User: The target is the zinc resistance-associated protein from Zhongshania: MKKFSSIVLLTAALAGFASAPVYAQDAAFGGARLETLTEQLKLTNDQQLKIKALLENYAKEAAVIRDGLIAAQESIRRVNLARLGDADVKRLSREAGRLSSEHTAALLNTQRGFYALLDKGQKQAYNKMRAEALEAAAIMNGK

The starting design is an 87-residue minibinder: SEILRAIESLRPRLSPLSVQWLRNYYGALALELARAAGKSGATRRRARRNLDRVERDVRALAAGGDPDGPEARRLIDDAAVSSVFSQ

Modelled complex:
Amino acid sequence: MKKFSSIVLLTAALAGFASAPVYAQDAAFGGARLETLTEQLKLTNDQQLKIKALLENYAKEAAVIRDGLIAAQESIRRVNLARLGDADVKRLSREAGRLSSEHTAALLNTQRGFYALLDKGQKQAYNKMRAEALEAAAIMNGK
Amino acid sequence: SEILRAIESLRPRLSPLSVQWLRNYYGALALELARAAGKSGATRRRARRNLDRVERDVRALAAGGDPDGPEARRLIDDAAVSSVFSQ
Repeated sequence: MKKFSSIVLLTAALAGFASAPVYAQDAAFGGARLETLTEQLKLTNDQQLKIKALLENYAKEAAVIRDGLIAAQESIRRVNLARLGDADVKRLSREAGRLSSEHTAALLNTQRGFYALLDKGQKQAYNKMRAEALEAAAIMNGK
Repeated sequence: SEILRAIESLRPRLSPLSVQWLRNYYGALALELARAAGKSGATRRRARRNLDRVERDVRALAAGGDPDGPEARRLIDDAAVSSVFSQ
């Protein structure tokens, strides 16, 4: 399998250009948040490239799931309640459940891939960042 | 709180997943700005610029911007990707 984003970035760097074609413009995938994490975790250039590829793949999967959820929501809005049968209820609910399950898997797999790229010290720092964010959220909710 | 209300007002026009992504993204950027208070001026300005950009894009979308337009799609994609780093 060809790692298109990595090859394009290397080619651009060899030509003395920092800009890659489409993927450099789409570097907003994780842009602001990835900049912060890069600083705080001291991510290497190789880690940053691999994380961007993970984020690009997640963004593609998430967009498909988002479009599916919009369509499912419209189908539910248009349902004729007087003619809504058990088979319709099962079909509509199964589709919504499938999309939710697919998104959870995409998110967890991407998070796992990101975490696996971190070395031991980076993992410790990231775990601390997550714990602090969870505590901050709990305090905001009065827990 | 104005921006959170604007995001919530988008619920009939976006998927629930997109609304949740936007709420979390805005919250994450607001937290990053708050944490930048004791940092360098460059760090604070970058955090402010990022939050300002999201607020502007949310306001435009809430004011009737096209949810399928390039600005809205970029905003929602950035929010989706931000969820990878959420707690």

Where does it sit?

Advisor: All structures and binding outcomes here are computed predictions, not measurements. The binder lies against a mostly helical surface. Its V81, V84 and F85 cover a largely nonpolar patch that includes target L37, L55, Y58 and F114. Its S15, L17 and W21 meet the region around target R66, L69, I70 and H103. Binder Y25, A28, E32 and S82 surround target R33, while binder R46 pairs with target E39.

User: What does L14W/S15A do?

Advisor: It underperforms the start by a wide margin in silico. In the original binder loop, L14 grazes target Q73 and S15 rests on target I70. The mutant has no reliable placement, so its contacts cannot show which change is responsible.

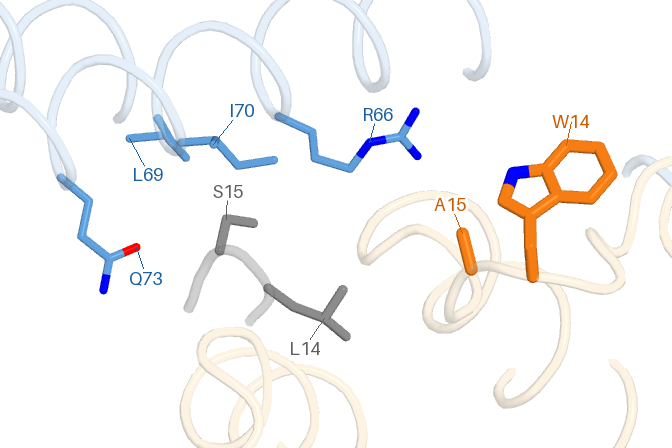
L14W/S15A is overlaid on the earlier pose near target R66, L69, I70 and Q73, with old side chains gray, new ones orange and target residues blue. The close-ups each come from a single predicted structure, whose polar contacts are dashed; a bond that most other predictions lack is treated as absent in the text.

User: And A80M/S82A, in helix 4?

Advisor: Computed binding is about level, and the start is kept. Binder A80 only brushes target Y58, whereas the longer methionine reaches target A59 and A62. Binder A82 still touches target R33 but lacks serine's hydrogen bonds, and the salt bridge from binder D77 to target R66 disappears. Gains and losses may cancel.

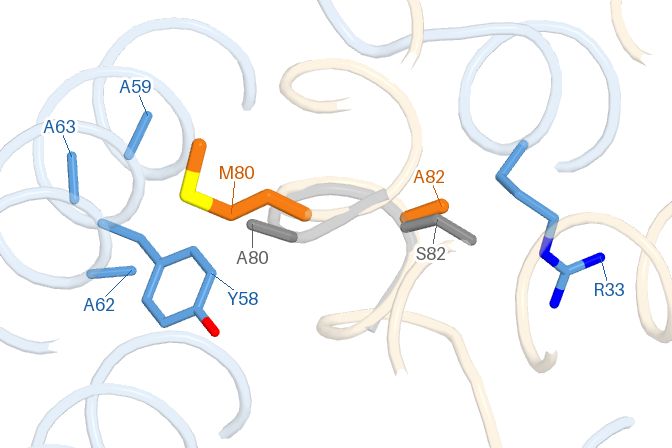
A80M/S82A is shown with target R33, Y58, A59 and A62.

User: How does F85L/Q87Y fare?

Advisor: Computed binding goes down. In the binder's tail, leucine keeps phenylalanine's partners and adds target L34, while its backbone hydrogen bond moves from target R33 to Y126. Binder Y87 settles against target R130, which glutamine hardly reaches. Binder S82 also loses its backbone bond to R33, so looser anchoring there may outweigh the added packing.

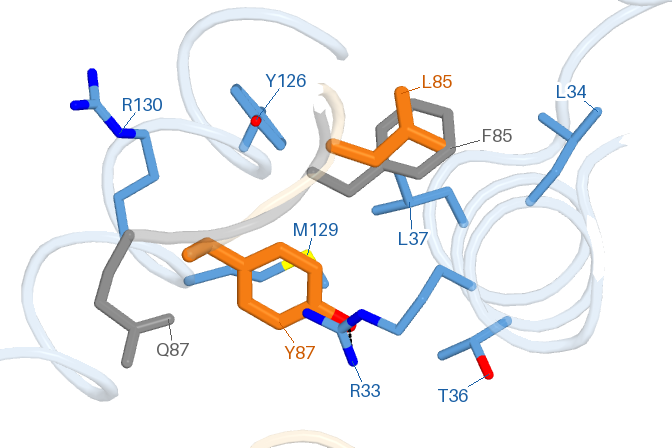
F85L/Q87Y appears beside target R33, L34, L37, Y126 and R130.

User: What about L29A/V81I?

Advisor: This mutant underperforms in silico. Shortening binder L29 in helix 2 removes light contact with target A32 and R33. The larger I81 in helix 4 keeps target L55 and trades G30 for A59. The binder moves and loses other contacts with A32 and R33, which could explain the decline.

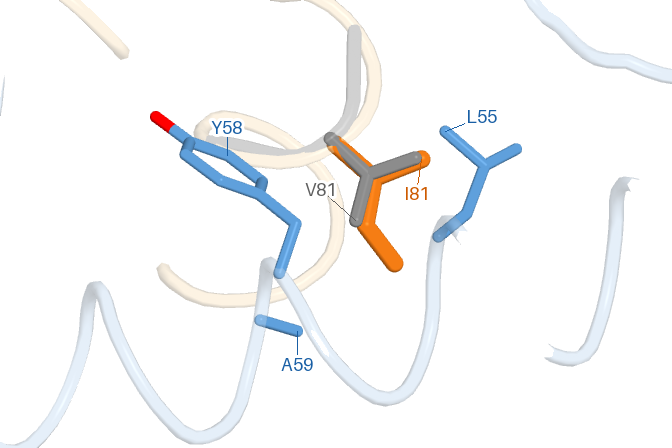
V81I is shown near target L55, Y58 and A59, with the old binder overlaid on the new pose.

User: What happens with Y25L/F85L?

Advisor: Computed binding falls below that of the start. Binder Y25 in helix 2 lies against target R33, a favorable pairing of aromatic ring and arginine that leucine does not keep. Binder L85 again bonds through its backbone to target Y126 in place of R33, and the pose shifts. Both mutants containing F85L lose ground, though neither isolates it.

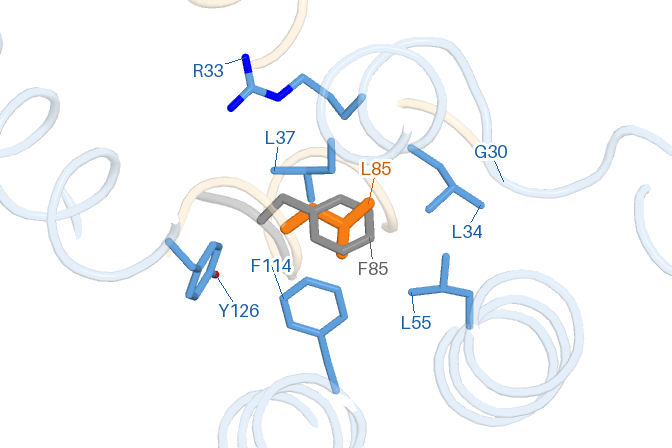
F85L sits among target R33, L34, L37, L55, F114 and Y126.

User: And P12M/R35V?

Advisor: Computed binding drops sharply. Binder P12 in helix 1 has no stable target contact, and binder R35 in helix 2 only skims target E132 and A133. No dependable pose emerges. Replacing a proline or placing valine in a helix might disturb the binder's shape, but the contacts offer no explanation.

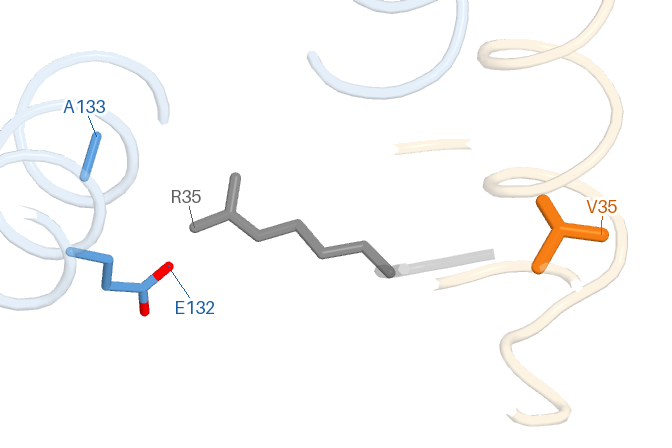
R35V is overlaid on the earlier pose beside target E132 and A133.

User: What does V81F/V84Y give?

Advisor: It underperforms heavily in silico, with no trustworthy pose. Both helix 4 valines originally touch target L55, and V84 also nestles among target Y58, T110 and Q111. Aromatic rings are probably too bulky for at least one of these spaces.

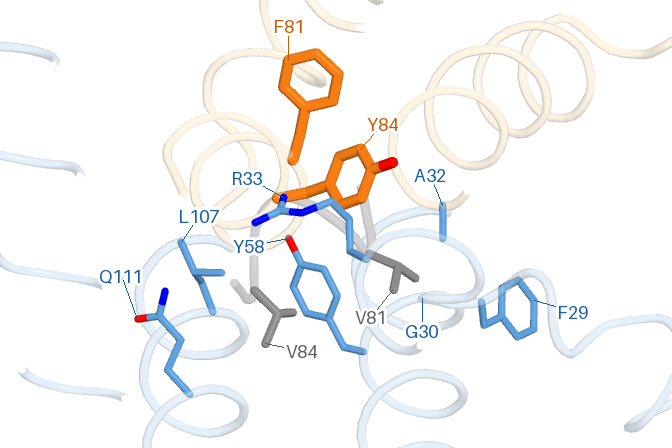
V81F/V84Y is overlaid on the earlier pose near target G30, R33, Y58 and Q111.

User: How about S18Q/S82Q?

Advisor: Computed binding goes far down. Binder Q18 in helix 2 leans on target R66, which serine scarcely reaches. Binder Q82 touches target R33 without serine's hydrogen bonds, and the binder shifts. Since A80M/S82A loses those bonds at no net cost, added bulk at either position seems a likelier cause.

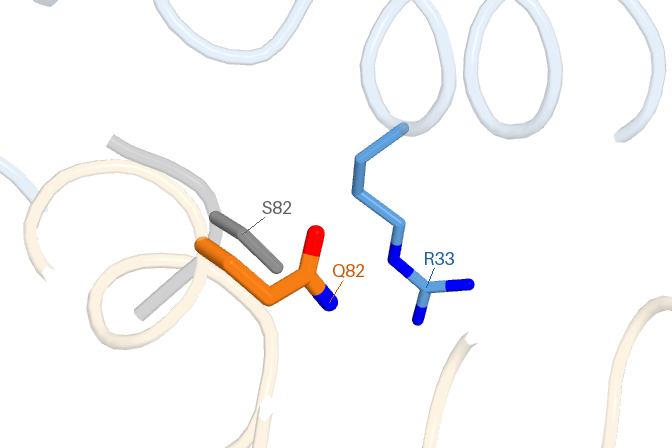
S82Q is shown against target R33.

User: And G41D/I76L?

Advisor: In silico, it greatly underperforms the start. Binder G41 in helix 3 makes no lasting target contact, while I76 in helix 4 rests against target R66. The mutant cannot be placed with confidence, leaving the cause unclear.

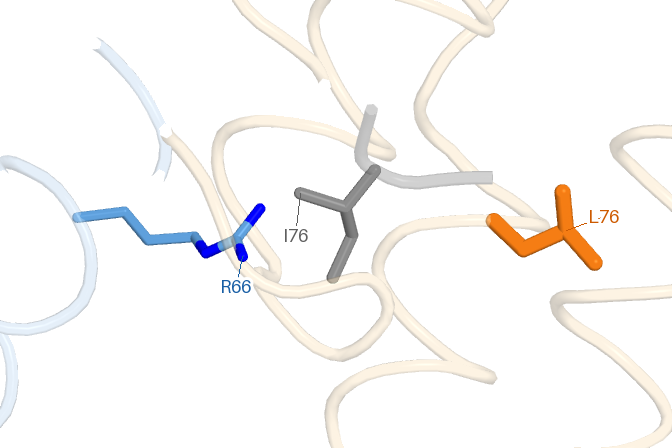
I76L is overlaid on the earlier pose next to target R66.

User: What comes of P12F/A28I?

Advisor: Computed binding falls steeply, and the pose is uncertain. Binder A28 in helix 2 lies against target R33, where isoleucine may not fit. However, both mutants replacing binder P12 fare very poorly, so that proline could matter despite having no steady target partner.

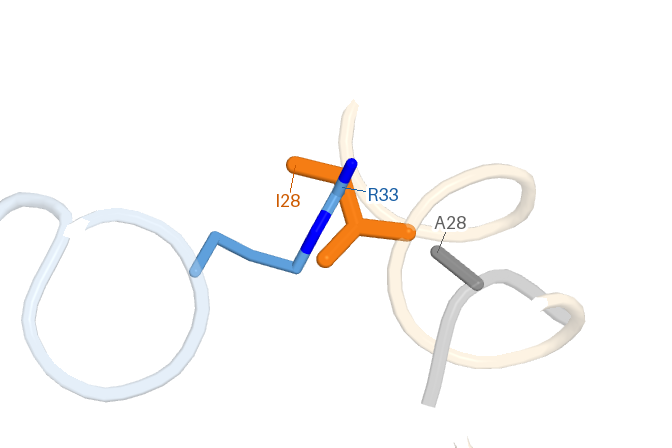
A28I is overlaid on the earlier pose beside target R33.

User: What about L17I/S82A?

Advisor: Computed binding is essentially unchanged, so the start remains the best design so far. In helix 2, binder I17 keeps target H103 and exchanges L69 for R66 as the pose shifts. Binder A82 again replaces hydrogen bonds to target R33 with simple packing, suggesting that a small side chain is tolerated there.

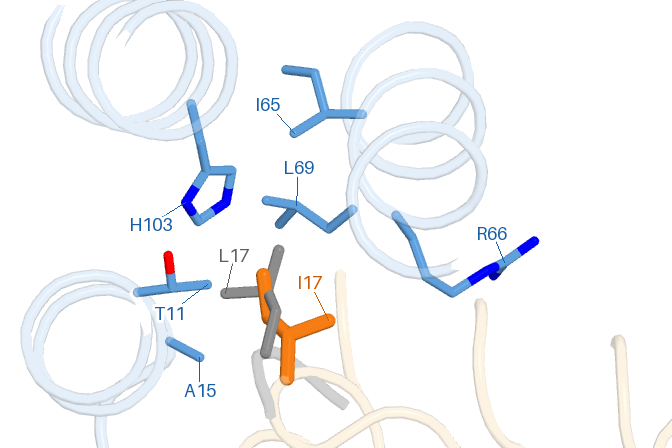
L17I is shown with target I65, R66, L69 and H103.

User: And L17I/S86I?

Advisor: This mutant outperforms the start in silico, and both changes carry forward. Binder I17 again meets target R66 and H103. In the tail, S86 only grazes target R33 and Q111, whereas I86 lies against target R130, whose long side chain offers nonpolar surface. The gain comes despite losing the salt bridge between binder D77 and target R66. With L17I/S82A neutral, S86I is the likelier contributor, though it is not tested alone.

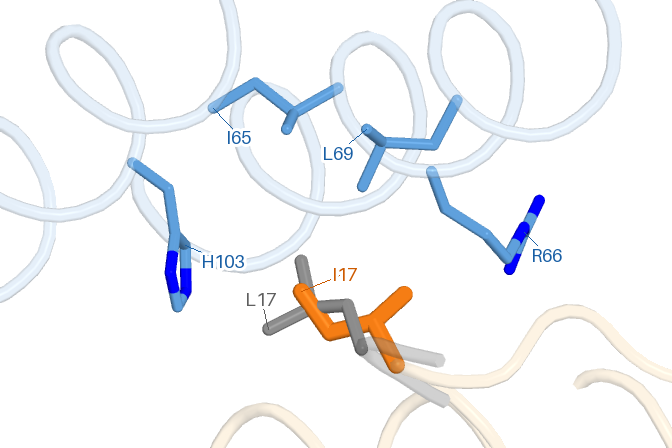
L17I appears among target I65, R66, L69 and H103.

User: On that background, what does A28S/L29M do?

Advisor: Computed binding goes down. Binder M29 makes firmer contact with target A32 than leucine does, but the more polar S28 lets go of target R33, as does binder Y25. Weaker packing of helix 2 around that arginine is a plausible cause.

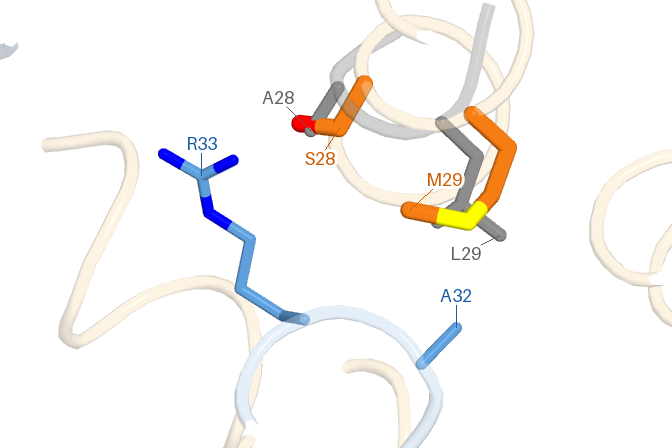
A28S/L29M is shown beside target A32 and R33.

User: How does R46F/A80L compare?

Advisor: It underperforms the best design so far by a large margin in silico. Binder F46 in helix 3 touches target E39 but cannot replace arginine's salt bridge. Binder L80 reaches target A59 and A62, the pose moves, and binder E32 loses its hydrogen bond to target T36. Methionine at 80 makes similar contacts in a neutral mutant, so suspicion leans toward the lost charge.

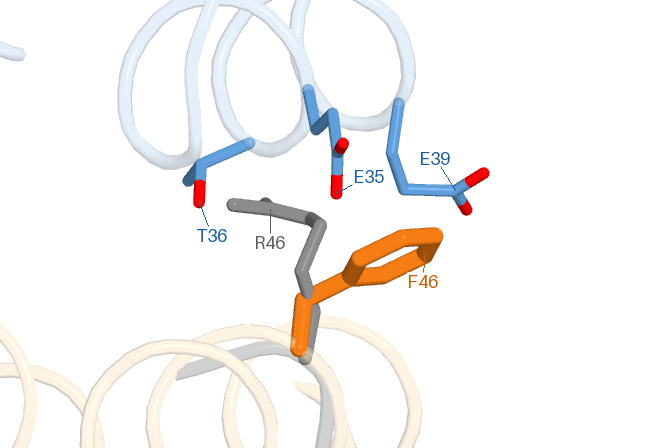
R46F is shown near target E35, T36 and E39, with the old binder overlaid on the new pose.

User: And V84A/I86L?

Advisor: Computed binding is much lower. Binder L86 still rests on target R130, but A84 gives up valine's close fit against target L55, Y58, T110 and Q111, along with the backbone hydrogen bond to Q111. Alanine probably leaves this pocket underfilled.

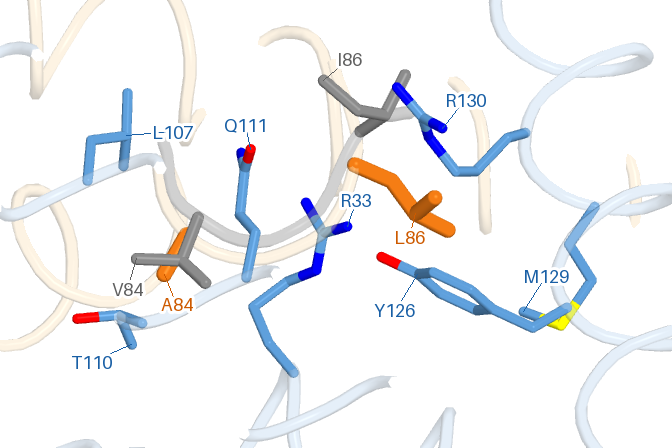
V84A/I86L appears with target L107, T110, Q111, Y126 and R130.

User: What happens with D77E/S83D?

Advisor: Computed binding goes up, making this the best design so far, with both helix 4 changes retained. Binder E77 only brushes target F29, as aspartate does. Binder D83 loses serine's hydrogen bond to target Y58 and lightly touches L107 and Q111. Elsewhere, binder R46 gains a salt bridge to target E35. That may help, but the changed residues' own contacts do not explain the gain.

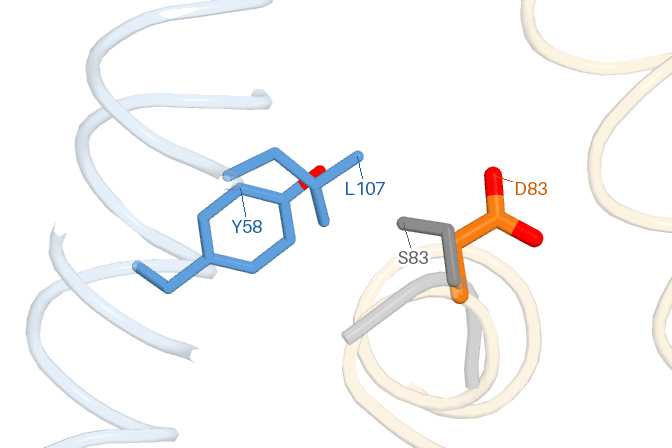
S83D is shown near target Y58 and L107.

User: What about V84M/F85V?

Advisor: It underperforms severely in silico. Binder M84 keeps most of valine's contacts but trades target L55 for L107. Binder V85 retains target L37 and gains a backbone bond to Y126, yet loses the ring's packing against R33, L55 and F114. The binder shifts, and poorer coverage of this nonpolar patch is a likely cost.

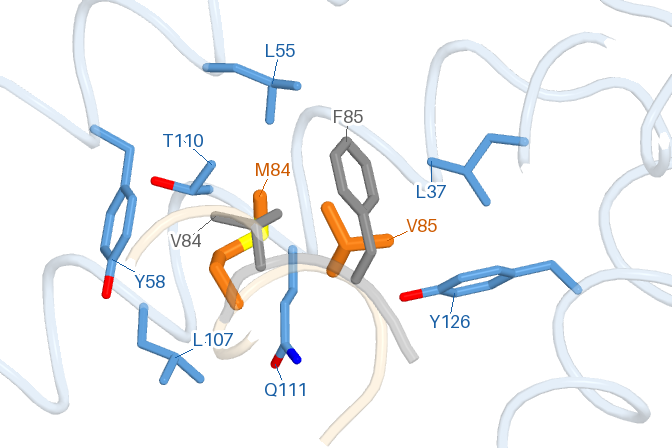
V84M/F85V sits among target L37, L55, Y58, L107, Q111 and Y126.

User: And R74A/E77M?

Advisor: Computed binding declines, so neither change is kept. In helix 4, binder A74 loses arginine's faint contact with target A28, and binder M77 skims target A59, A63 and R66 instead of F29. Such marginal contacts do not account for the result.

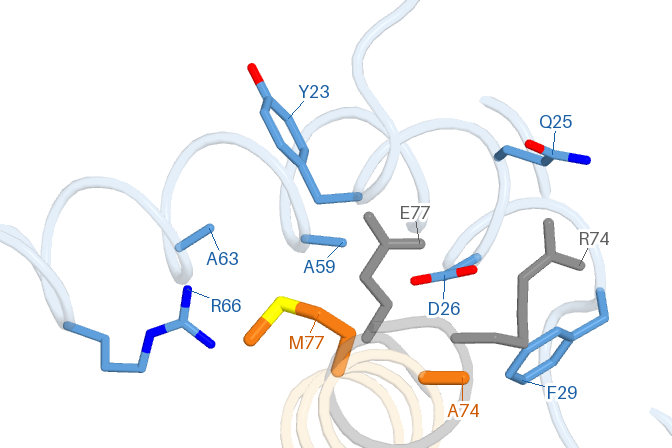
R74A/E77M is shown with target F29, A59, A63 and R66.

User: Which design is best overall, and what does this target want?

Advisor: The best predicted design carries L17I/D77E/S83D/S86I: SEILRAIESLRPRLSPISVQWLRNYYGALALELARAAGKSGATRRRARRNLDRVERDVRALAAGGDPDGPEARRLIEDAAVSDVFIQ

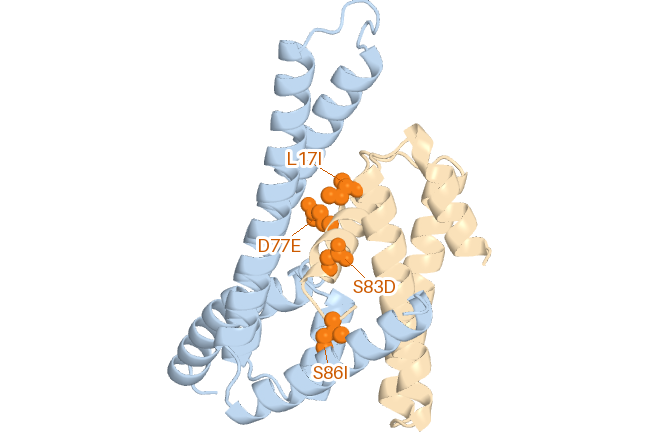
The final complex shows the target in pale blue and the binder in pale orange, with side chains that differ from the start as orange spheres.

It outperforms the start in silico and has a confidently modelled interface. Because the changes come in pairs, preferences at single positions are inferences.

The predictions favor closely fitted nonpolar side chains near the binder's C terminus: valines at 81 and 84 and phenylalanine at 85 for the patch around target L55, with isoleucine at 86 against target Y126, M129 and R130. Binder I17 and W21 supply further packing around target R66.

Around target R33, they favor a binder with aromatic Y25, compact A28, acidic E32 and a small residue at 82. Target E35 and E39 suit a positive charge at binder 46, supported by hydrogen bonds from binder T43 and N50. The binder's acidic E77 and D83 are favored together, for unclear reasons.

The predictions argue against resizing binder V81 or V84, shrinking F85, adding bulk at 28 or 82, and removing the charge of R46. They also suggest caution in replacing binder P12, even though it makes no steady contact with the target.